# Antibody Fv variants against an AraC-like ligand binding domain

The target is a bacterial AraC-like ligand binding domain-containing protein.

Target sequence: MNKIDFKTFEREALASGHDEALERRWEPNSQQGTHSHPFDAEAVVVQGEMWLTCKGTTRHLLPGDTFTLERGELHEERYGPVGATYWVARRNAVKREQGASTPDEKSVL

Starting Fv, with heavy (HC) and light (LC) chains each numbered sequentially: VH: QVQLQESGPGLVKPSQTLSLTCSFSGFSSNSFFFAVGWIRQPSGKGLEWLAHISWGDFTAYNPSLKSRLTISKDTSKNQVSLKITSVTAADTAVYFCAHPVTTTSRPGYWGQGTLVTVSS VL: DIQMTQSTSSLSASVGDRVTITCRASQSIGNFLNWYQQKPGKAVKLLIYYASKLESGVPSRFSGSGSGTDYTLTISSLQQEDFATYFCQQGFTRYFTFGQGTKLEIK

Predicted starting complex, target first:
């Protein structure tokens, strides 16, 4: 039985200098087309599976596997038949305050 | 300073279980990038990855050896252990532990290795 | 399984030579290719990661290149301390695999 939880991940990410930590849950067989972000991302897959494509090469990621993406790095993603969950620490994340939640970042790593 | 040190029995008889311990310092087993893996090298031969354990007790095993391998960690002692059951002469090798060993990481820190000989 | 092949098992060279060691993957590995140096009685040392990035503290005479399935380690001017065995390793999957090694011997 895993004893890990997101609060432990978040605490370690913030202590190591990341600006934020998020849990991202992805639905079965979902895909995200080629995109990039203005922030660095470091993540660990905790449930399910995903395929991450960078520079024309695809990696299969399973629970316990980690990945990093530098700001501006083009990538795309596909999620397995049970979906996937990863925990991501971001550096240089830009957040905007609005009356309603309309985050431009919700769809991606 | 990141350090890893292997310890093992030196000599093991065929059919017995080989137990190895990796003691480490200079990195936290609570880090989400924590991983320790085991790699072996038979005399005059190449390196063979065996197993790793990462944050949250996620494990991976070399598929050709999976039925004989068990990896575990003891966070209170900063140790990772590997057991190999039913050993034969083919298991004679130098055994290394290393950090990190995930698919997106590089095993940049290696122990010095410990020789295990399987002999009657 | 991703098989890593180093077609040359040993090379003889002299101090000052330019040396090239090759590595081929059985499929594209997206530059997740590392190079290691092993000397007898010493811990394995990482030299190059992500195909071409130099690990901290490694002399600049070491360089890596390649993409897809074909990768190369180059030592631009061989030094006495560079006689060792060199391994490539794919980090594209969690099931790490290594090349068989290329032993670099003094001529």

All structures and binding effects here are computed predictions, not experimental measurements.

## HC D57L/F58W and LC F92G

Once these edits are made, the predicted interaction is undermined. In the parent, HC Asp57 grazes target Asn2, HC Phe58 rests on target Val46, Pro63 and Gly64, and LC Phe92 lies along target Thr57 to Arg59. The variant cannot be placed reliably, and no single edit can be blamed. The starting design remains the parent.

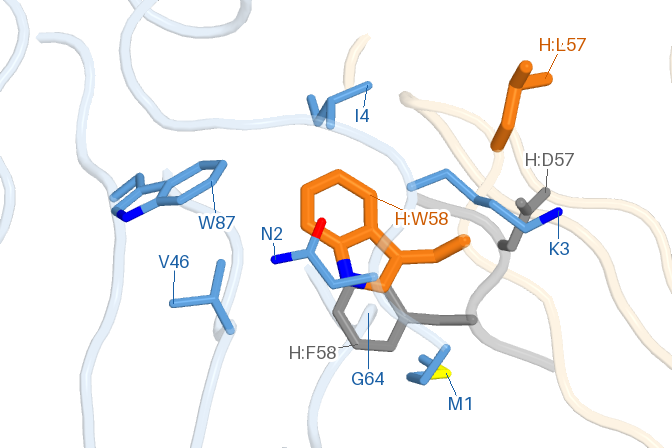
HC D57L/F58W near target Asn2, Ile4, Val46 and Gly64, with old side chains gray, new ones orange and target residues blue. In every panel, a dashed line is a polar contact in that particular model; some don't hold up in repeat predictions, and the text doesn't count them.

## LC R94M

Swapped into the parent, LC R94M severely impairs predicted binding and is dropped. LC Arg94 forms a salt bridge with target Asp65 and a hydrogen bond to the target's Pro63 backbone. Methionine can supply neither, which may explain why the variant finds no convincing binding mode.

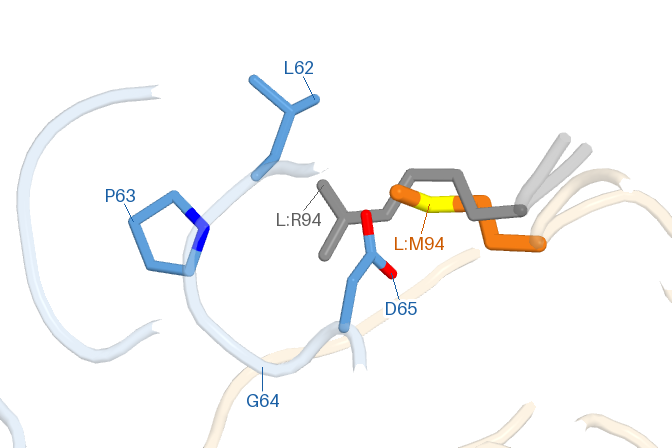
LC R94M beside target Leu62, Pro63 and Asp65.

## HC F58Y

If HC F58Y is introduced, binding is expected to weaken. The edit adds a hydroxyl to the ring lying against target Val46, Pro63 and Gly64. The variant's placement is uncertain, so the cause is unresolved. The parent stays.

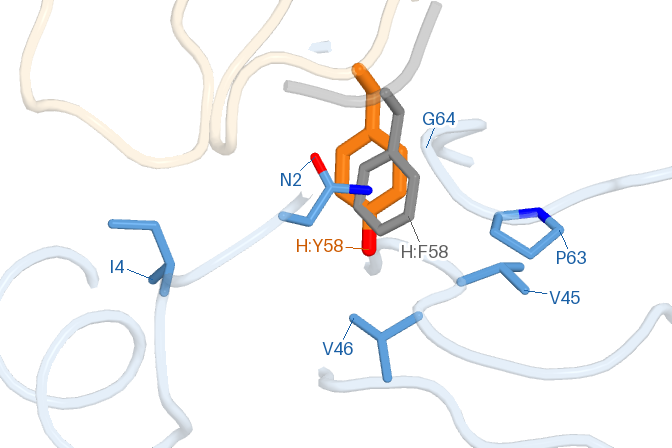
HC F58Y near target Val46, Pro63 and Gly64.

## HC P100I

Once HC P100I is made, the modelled interaction is greatly strengthened. Neither residue holds a steady target contact, but the Fv shifts. HC Phe32 gains target Thr8 and HC Phe33 gains target Phe9 and Ala43, while HC Trp55 leaves target Val44 and Trp87. Removing proline's backbone constraint may let CDR-H3 settle differently and reseat the neighbouring loops. This variant becomes the parent.

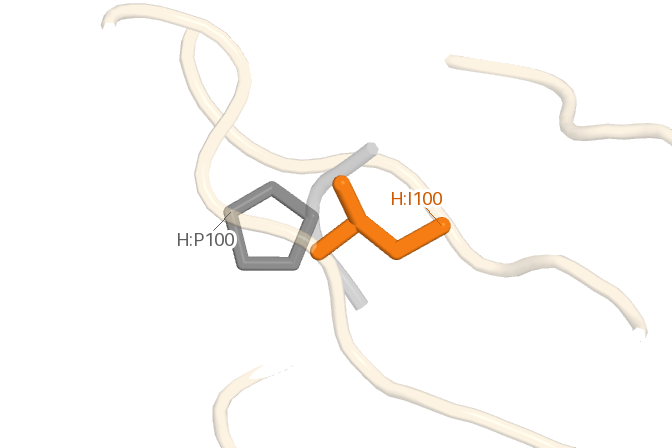
HC P100I, with no target residue near enough to show.

## LC F32Y

Swapped into the parent, LC F32Y does not appreciably alter predicted binding. Both rings lie against target Arg59, and tyrosine adds a hydrogen bond to it. That bond may only repay the cost of displacing water. The edit is not kept.

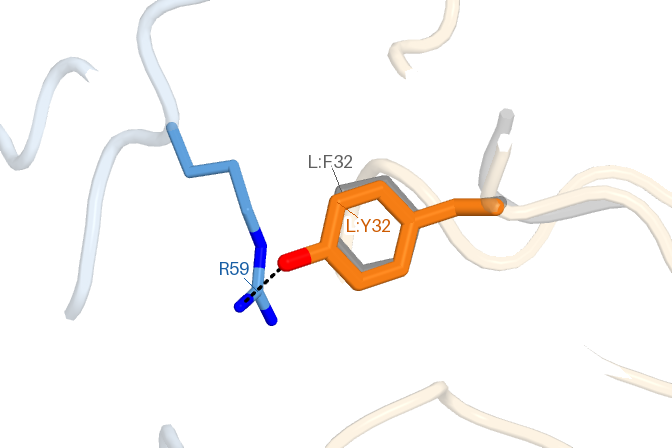
LC F32Y beside target Arg59.

## LC R94Q

If LC R94Q is introduced, binding is predicted to weaken. Glutamine only brushes target Leu62 and Asp65, losing the salt bridge to Asp65 and the hydrogen bond to the Pro63 backbone. Together with the methionine result, this suggests that neither length nor polarity replaces positive charge. LC Arg94 stays.

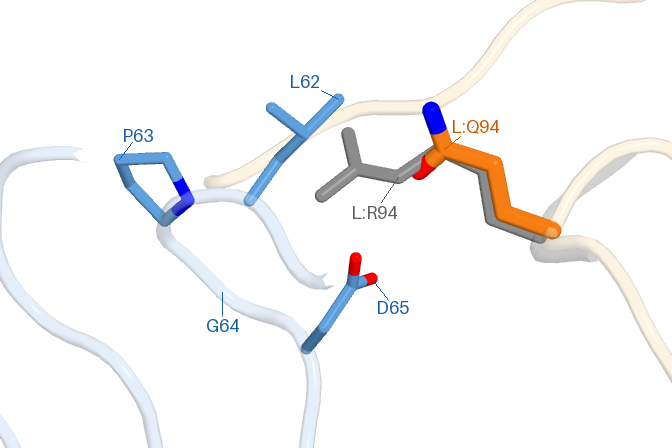
LC R94Q near target Leu62, Pro63 and Asp65.

## HC F32G/W55Y and LC R94Y

Once these edits are made, the predicted interaction is badly undermined. In the parent, HC Phe32 contacts target Thr8, Phe9, Glu12 and Trp87, and HC Trp55 also meets Thr8. Glycine removes a well-packed ring, and LC Tyr94 lacks the charge that pairs with target Asp65. Either loss could matter, but the edits are not separated and no dependable complex emerges. The variant is dropped.

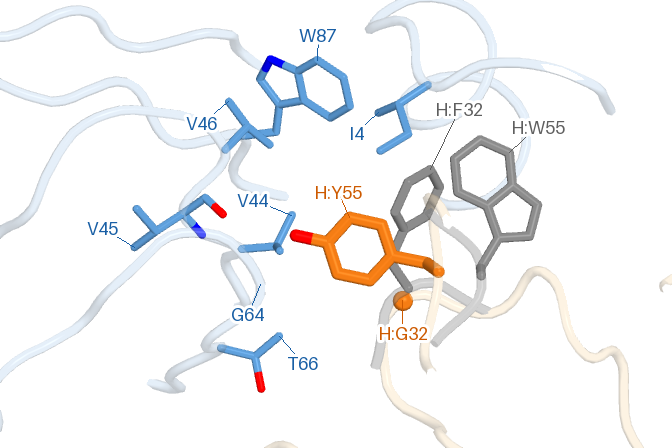
HC F32G/W55Y laid onto the parent's pose, near target Ile4, Val44 and Trp87.

## HC F58L and LC F32W/R94Y

Swapped into the parent, these edits sharply impair predicted binding, and none is kept. They shrink the HC side chain facing target Ile4, Val46, Pro63 and Gly64, enlarge the LC ring at target Arg59, and remove the charged partner of target Asp65. The lost charge probably contributes, though the variant's geometry is too uncertain to confirm this.

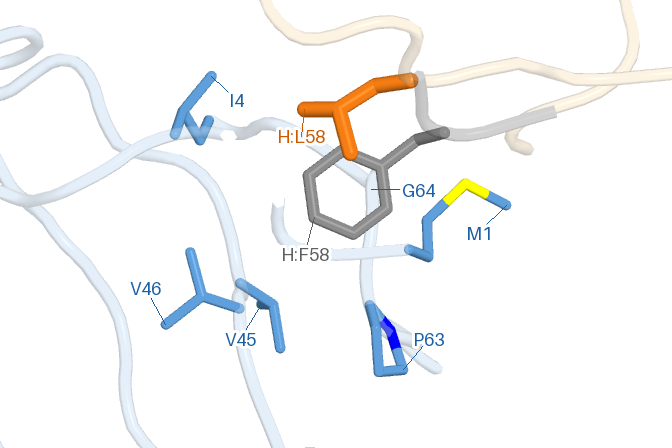
HC F58L near target Ile4, Val46, Pro63 and Gly64.

## HC G56D

If HC G56D is introduced, binding is expected to stay about the same. Glycine skims target Ile4, and aspartate skims Lys3 as well without forming a salt bridge. HC Asn30 gains target Ile4 and HC Trp55 gains target Val44 and Val46, while LC Arg94 loses its hydrogen bond to target Pro63. These changes may offset one another. The parent stays.

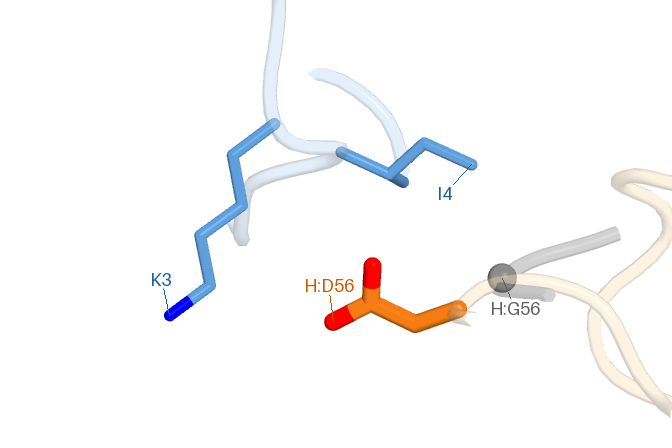
HC G56D beside target Lys3 and Ile4.

## HC F58Y on the P100I parent

Once HC F58Y is made in this parent, the predicted interaction is roughly preserved. Tyrosine keeps target Pro63 and Gly64 but gives up Ile4 and Val46. The same edit hurts the starting design, so tolerance seems to depend on how the Fv sits. It is not carried forward.

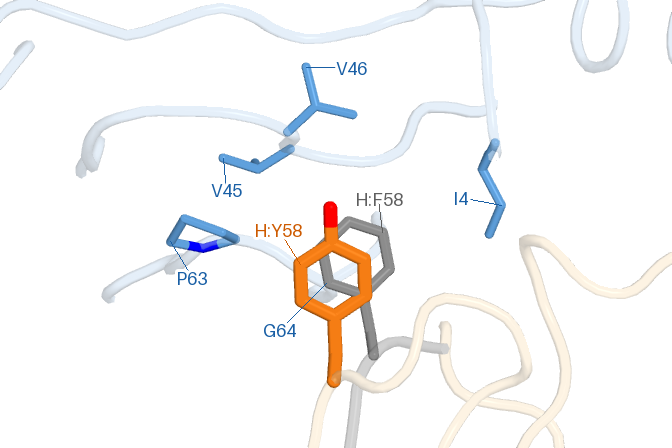
HC F58Y near target Ile4, Val46, Pro63 and Gly64.

## LC N31D/F32Y/K53N

Swapped into the parent, LC N31D/F32Y/K53N leaves predicted binding about level. LC position 31 has no lasting contact either way, LC Tyr32 again hydrogen-bonds to target Arg59, and LC Asn53 loses lysine's faint contact with target Glu70. HC Trp55 gains target Val44, Val46 and Trp87, without net benefit. The parent is unchanged.

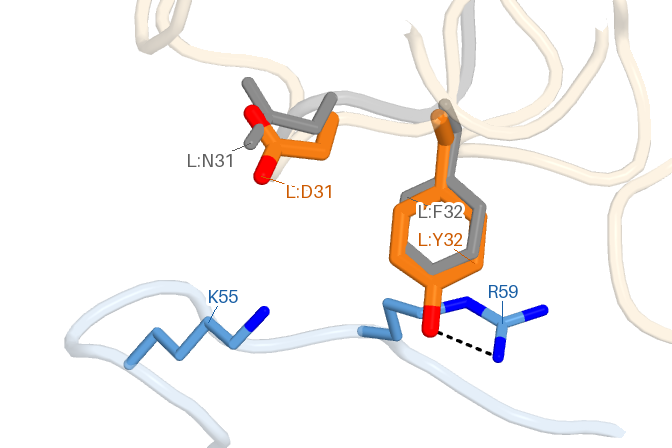
LC N31D/F32Y near target Lys55 and Arg59.

## LC F92L

If LC F92L is introduced, binding is predicted to improve. Phenylalanine spans target Thr57, Thr58 and Arg59, whereas leucine contacts only Arg59. Elsewhere, HC Trp55 gains target Glu12, HC Phe58 gains target Asn2, and HC Phe32 loses target Thr8. A smaller hydrophobic side chain may fit more easily here, but the contacts alone do not explain the gain. This variant becomes the parent.

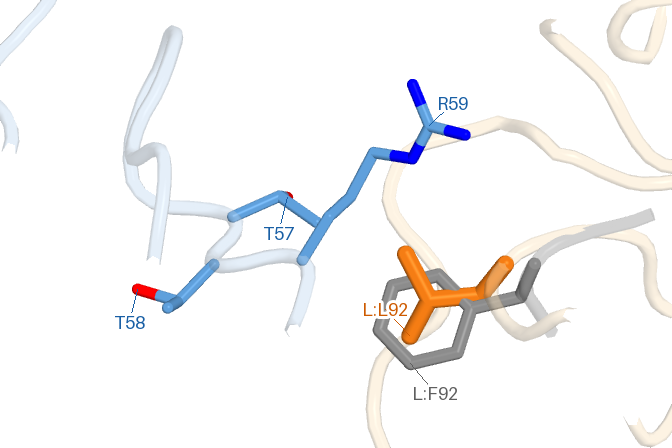
LC F92L beside target Thr57, Thr58 and Arg59.

## HC F32H/F58W and LC G30K

Once these edits are made, the computed interaction is heavily undermined. In the parent, HC Phe32 sits among target Ile4, Phe9, Val44 and Trp87, a hydrophobic patch likely to suit polar histidine poorly. HC Trp58 may crowd target Val46, Pro63 and Gly64, and LC Lys30 adds bulk where glycine just reaches target Thr57. With combined edits and no trustworthy pose, the cause stays open. The variant is dropped.

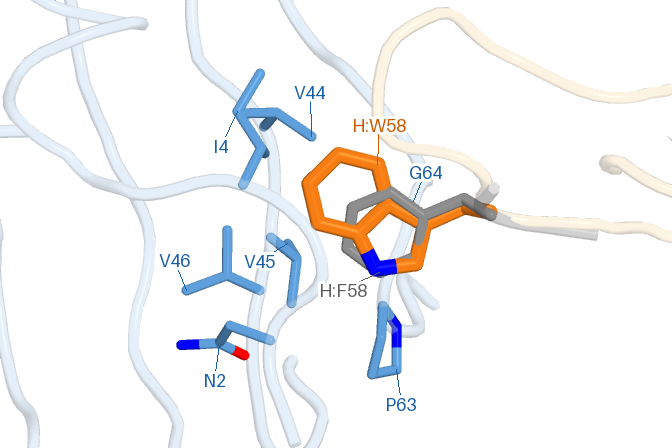
HC F58W near target Asn2, Val46, Pro63 and Gly64.

## HC V101R/P107L and LC R94K

Swapped into the parent, these edits boost predicted binding. HC Arg101 forms a salt bridge with target Glu42, where valine has no steady contact. HC position 107 has no stable partner before or after. LC Lys94 keeps the bridge to target Asp65 but releases Leu62 and Pro63.

As the Fv shifts, HC Phe32 regains target Thr8, HC Trp55 trades target Thr8 and Glu12 for Val44 and Gly64, and HC Phe58 leaves target Asn2. The new charge pair plausibly helps, but no variant isolates it. All three edits enter the parent.

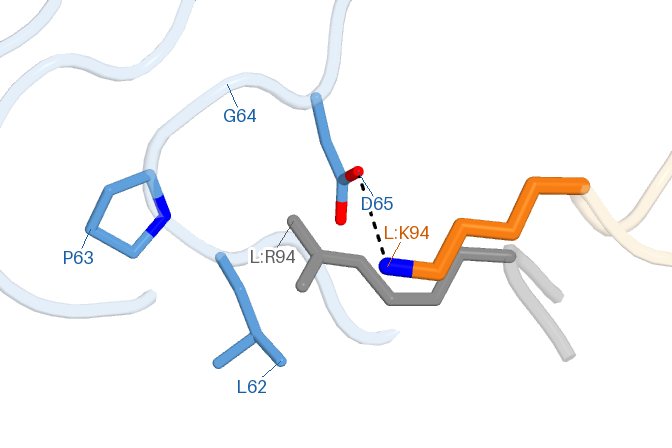
LC R94K near target Leu62, Pro63 and Asp65.

## HC F33M and LC Y50R/L92F

If these edits are introduced, binding is expected to weaken greatly. HC Met33 and LC Phe92 keep their predecessors' partners. LC Arg50 loses tyrosine's hydrogen bond to target Lys55 and its packing against Glu70, and only grazes Thr68. HC Phe32 also loses target Thr8 and Trp87, and HC Trp55 loses target Gly64. Repulsion from target Lys55 may contribute, as may undoing LC F92L or losing the HC Phe33 ring. The parent stays.

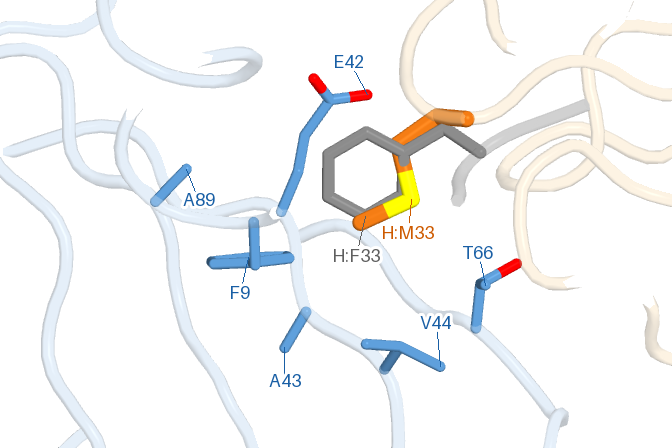
HC F33M among target Phe9, Glu42, Ala43 and Thr66.

## HC P100I/V101R/P107L and LC F92L/R94K

The best design carries these edits and is predicted to bind far better than the start.

Final Fv: VH: QVQLQESGPGLVKPSQTLSLTCSFSGFSSNSFFFAVGWIRQPSGKGLEWLAHISWGDFTAYNPSLKSRLTISKDTSKNQVSLKITSVTAADTAVYFCAHIRTTTSRLGYWGQGTLVTVSS VL: DIQMTQSTSSLSASVGDRVTITCRASQSIGNFLNWYQQKPGKAVKLLIYYASKLESGVPSRFSGSGSGTDYTLTISSLQQEDFATYFCQQGLTKYFTFGQGTKLEIK

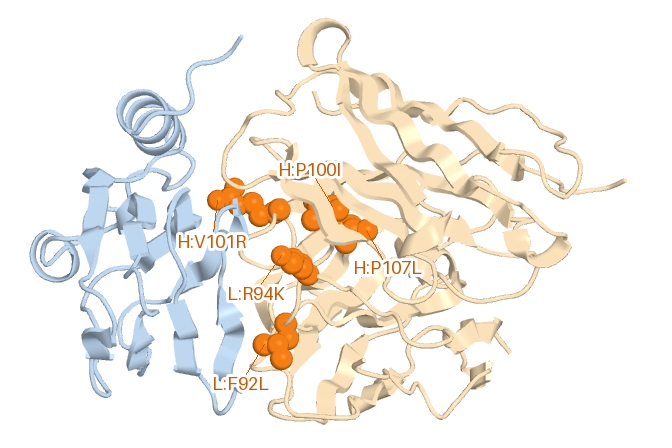
The final complex, with the target pale blue, the Fv pale orange and side chains that differ from the start as orange spheres.

The predictions favor an aromatic heavy-chain core. HC Phe32 and Phe33 cover the patch around target Phe9, Ala43, Val44 and Trp87, while HC Trp55 and Phe58 cover target Ile4, Val44, Pro63 and Gly64. Nearby, the unedited HC Thr102 and Thr103 hydrogen-bond to target Thr66.

Around that core, they favor arginine or lysine at LC 94 for target Asp65, leucine over phenylalanine at LC 92, and isoleucine over proline at HC 100, despite its lack of steady contact. HC Arg101 facing target Glu42 and LC Tyr50 facing target Lys55 also look useful, though the evidence comes from combined edits.

They disfavor neutral residues at LC 94 and combinations that replace the core aromatics. An extra hydrogen bond from LC 32 to target Arg59 brings no predicted gain, so phenylalanine suffices there.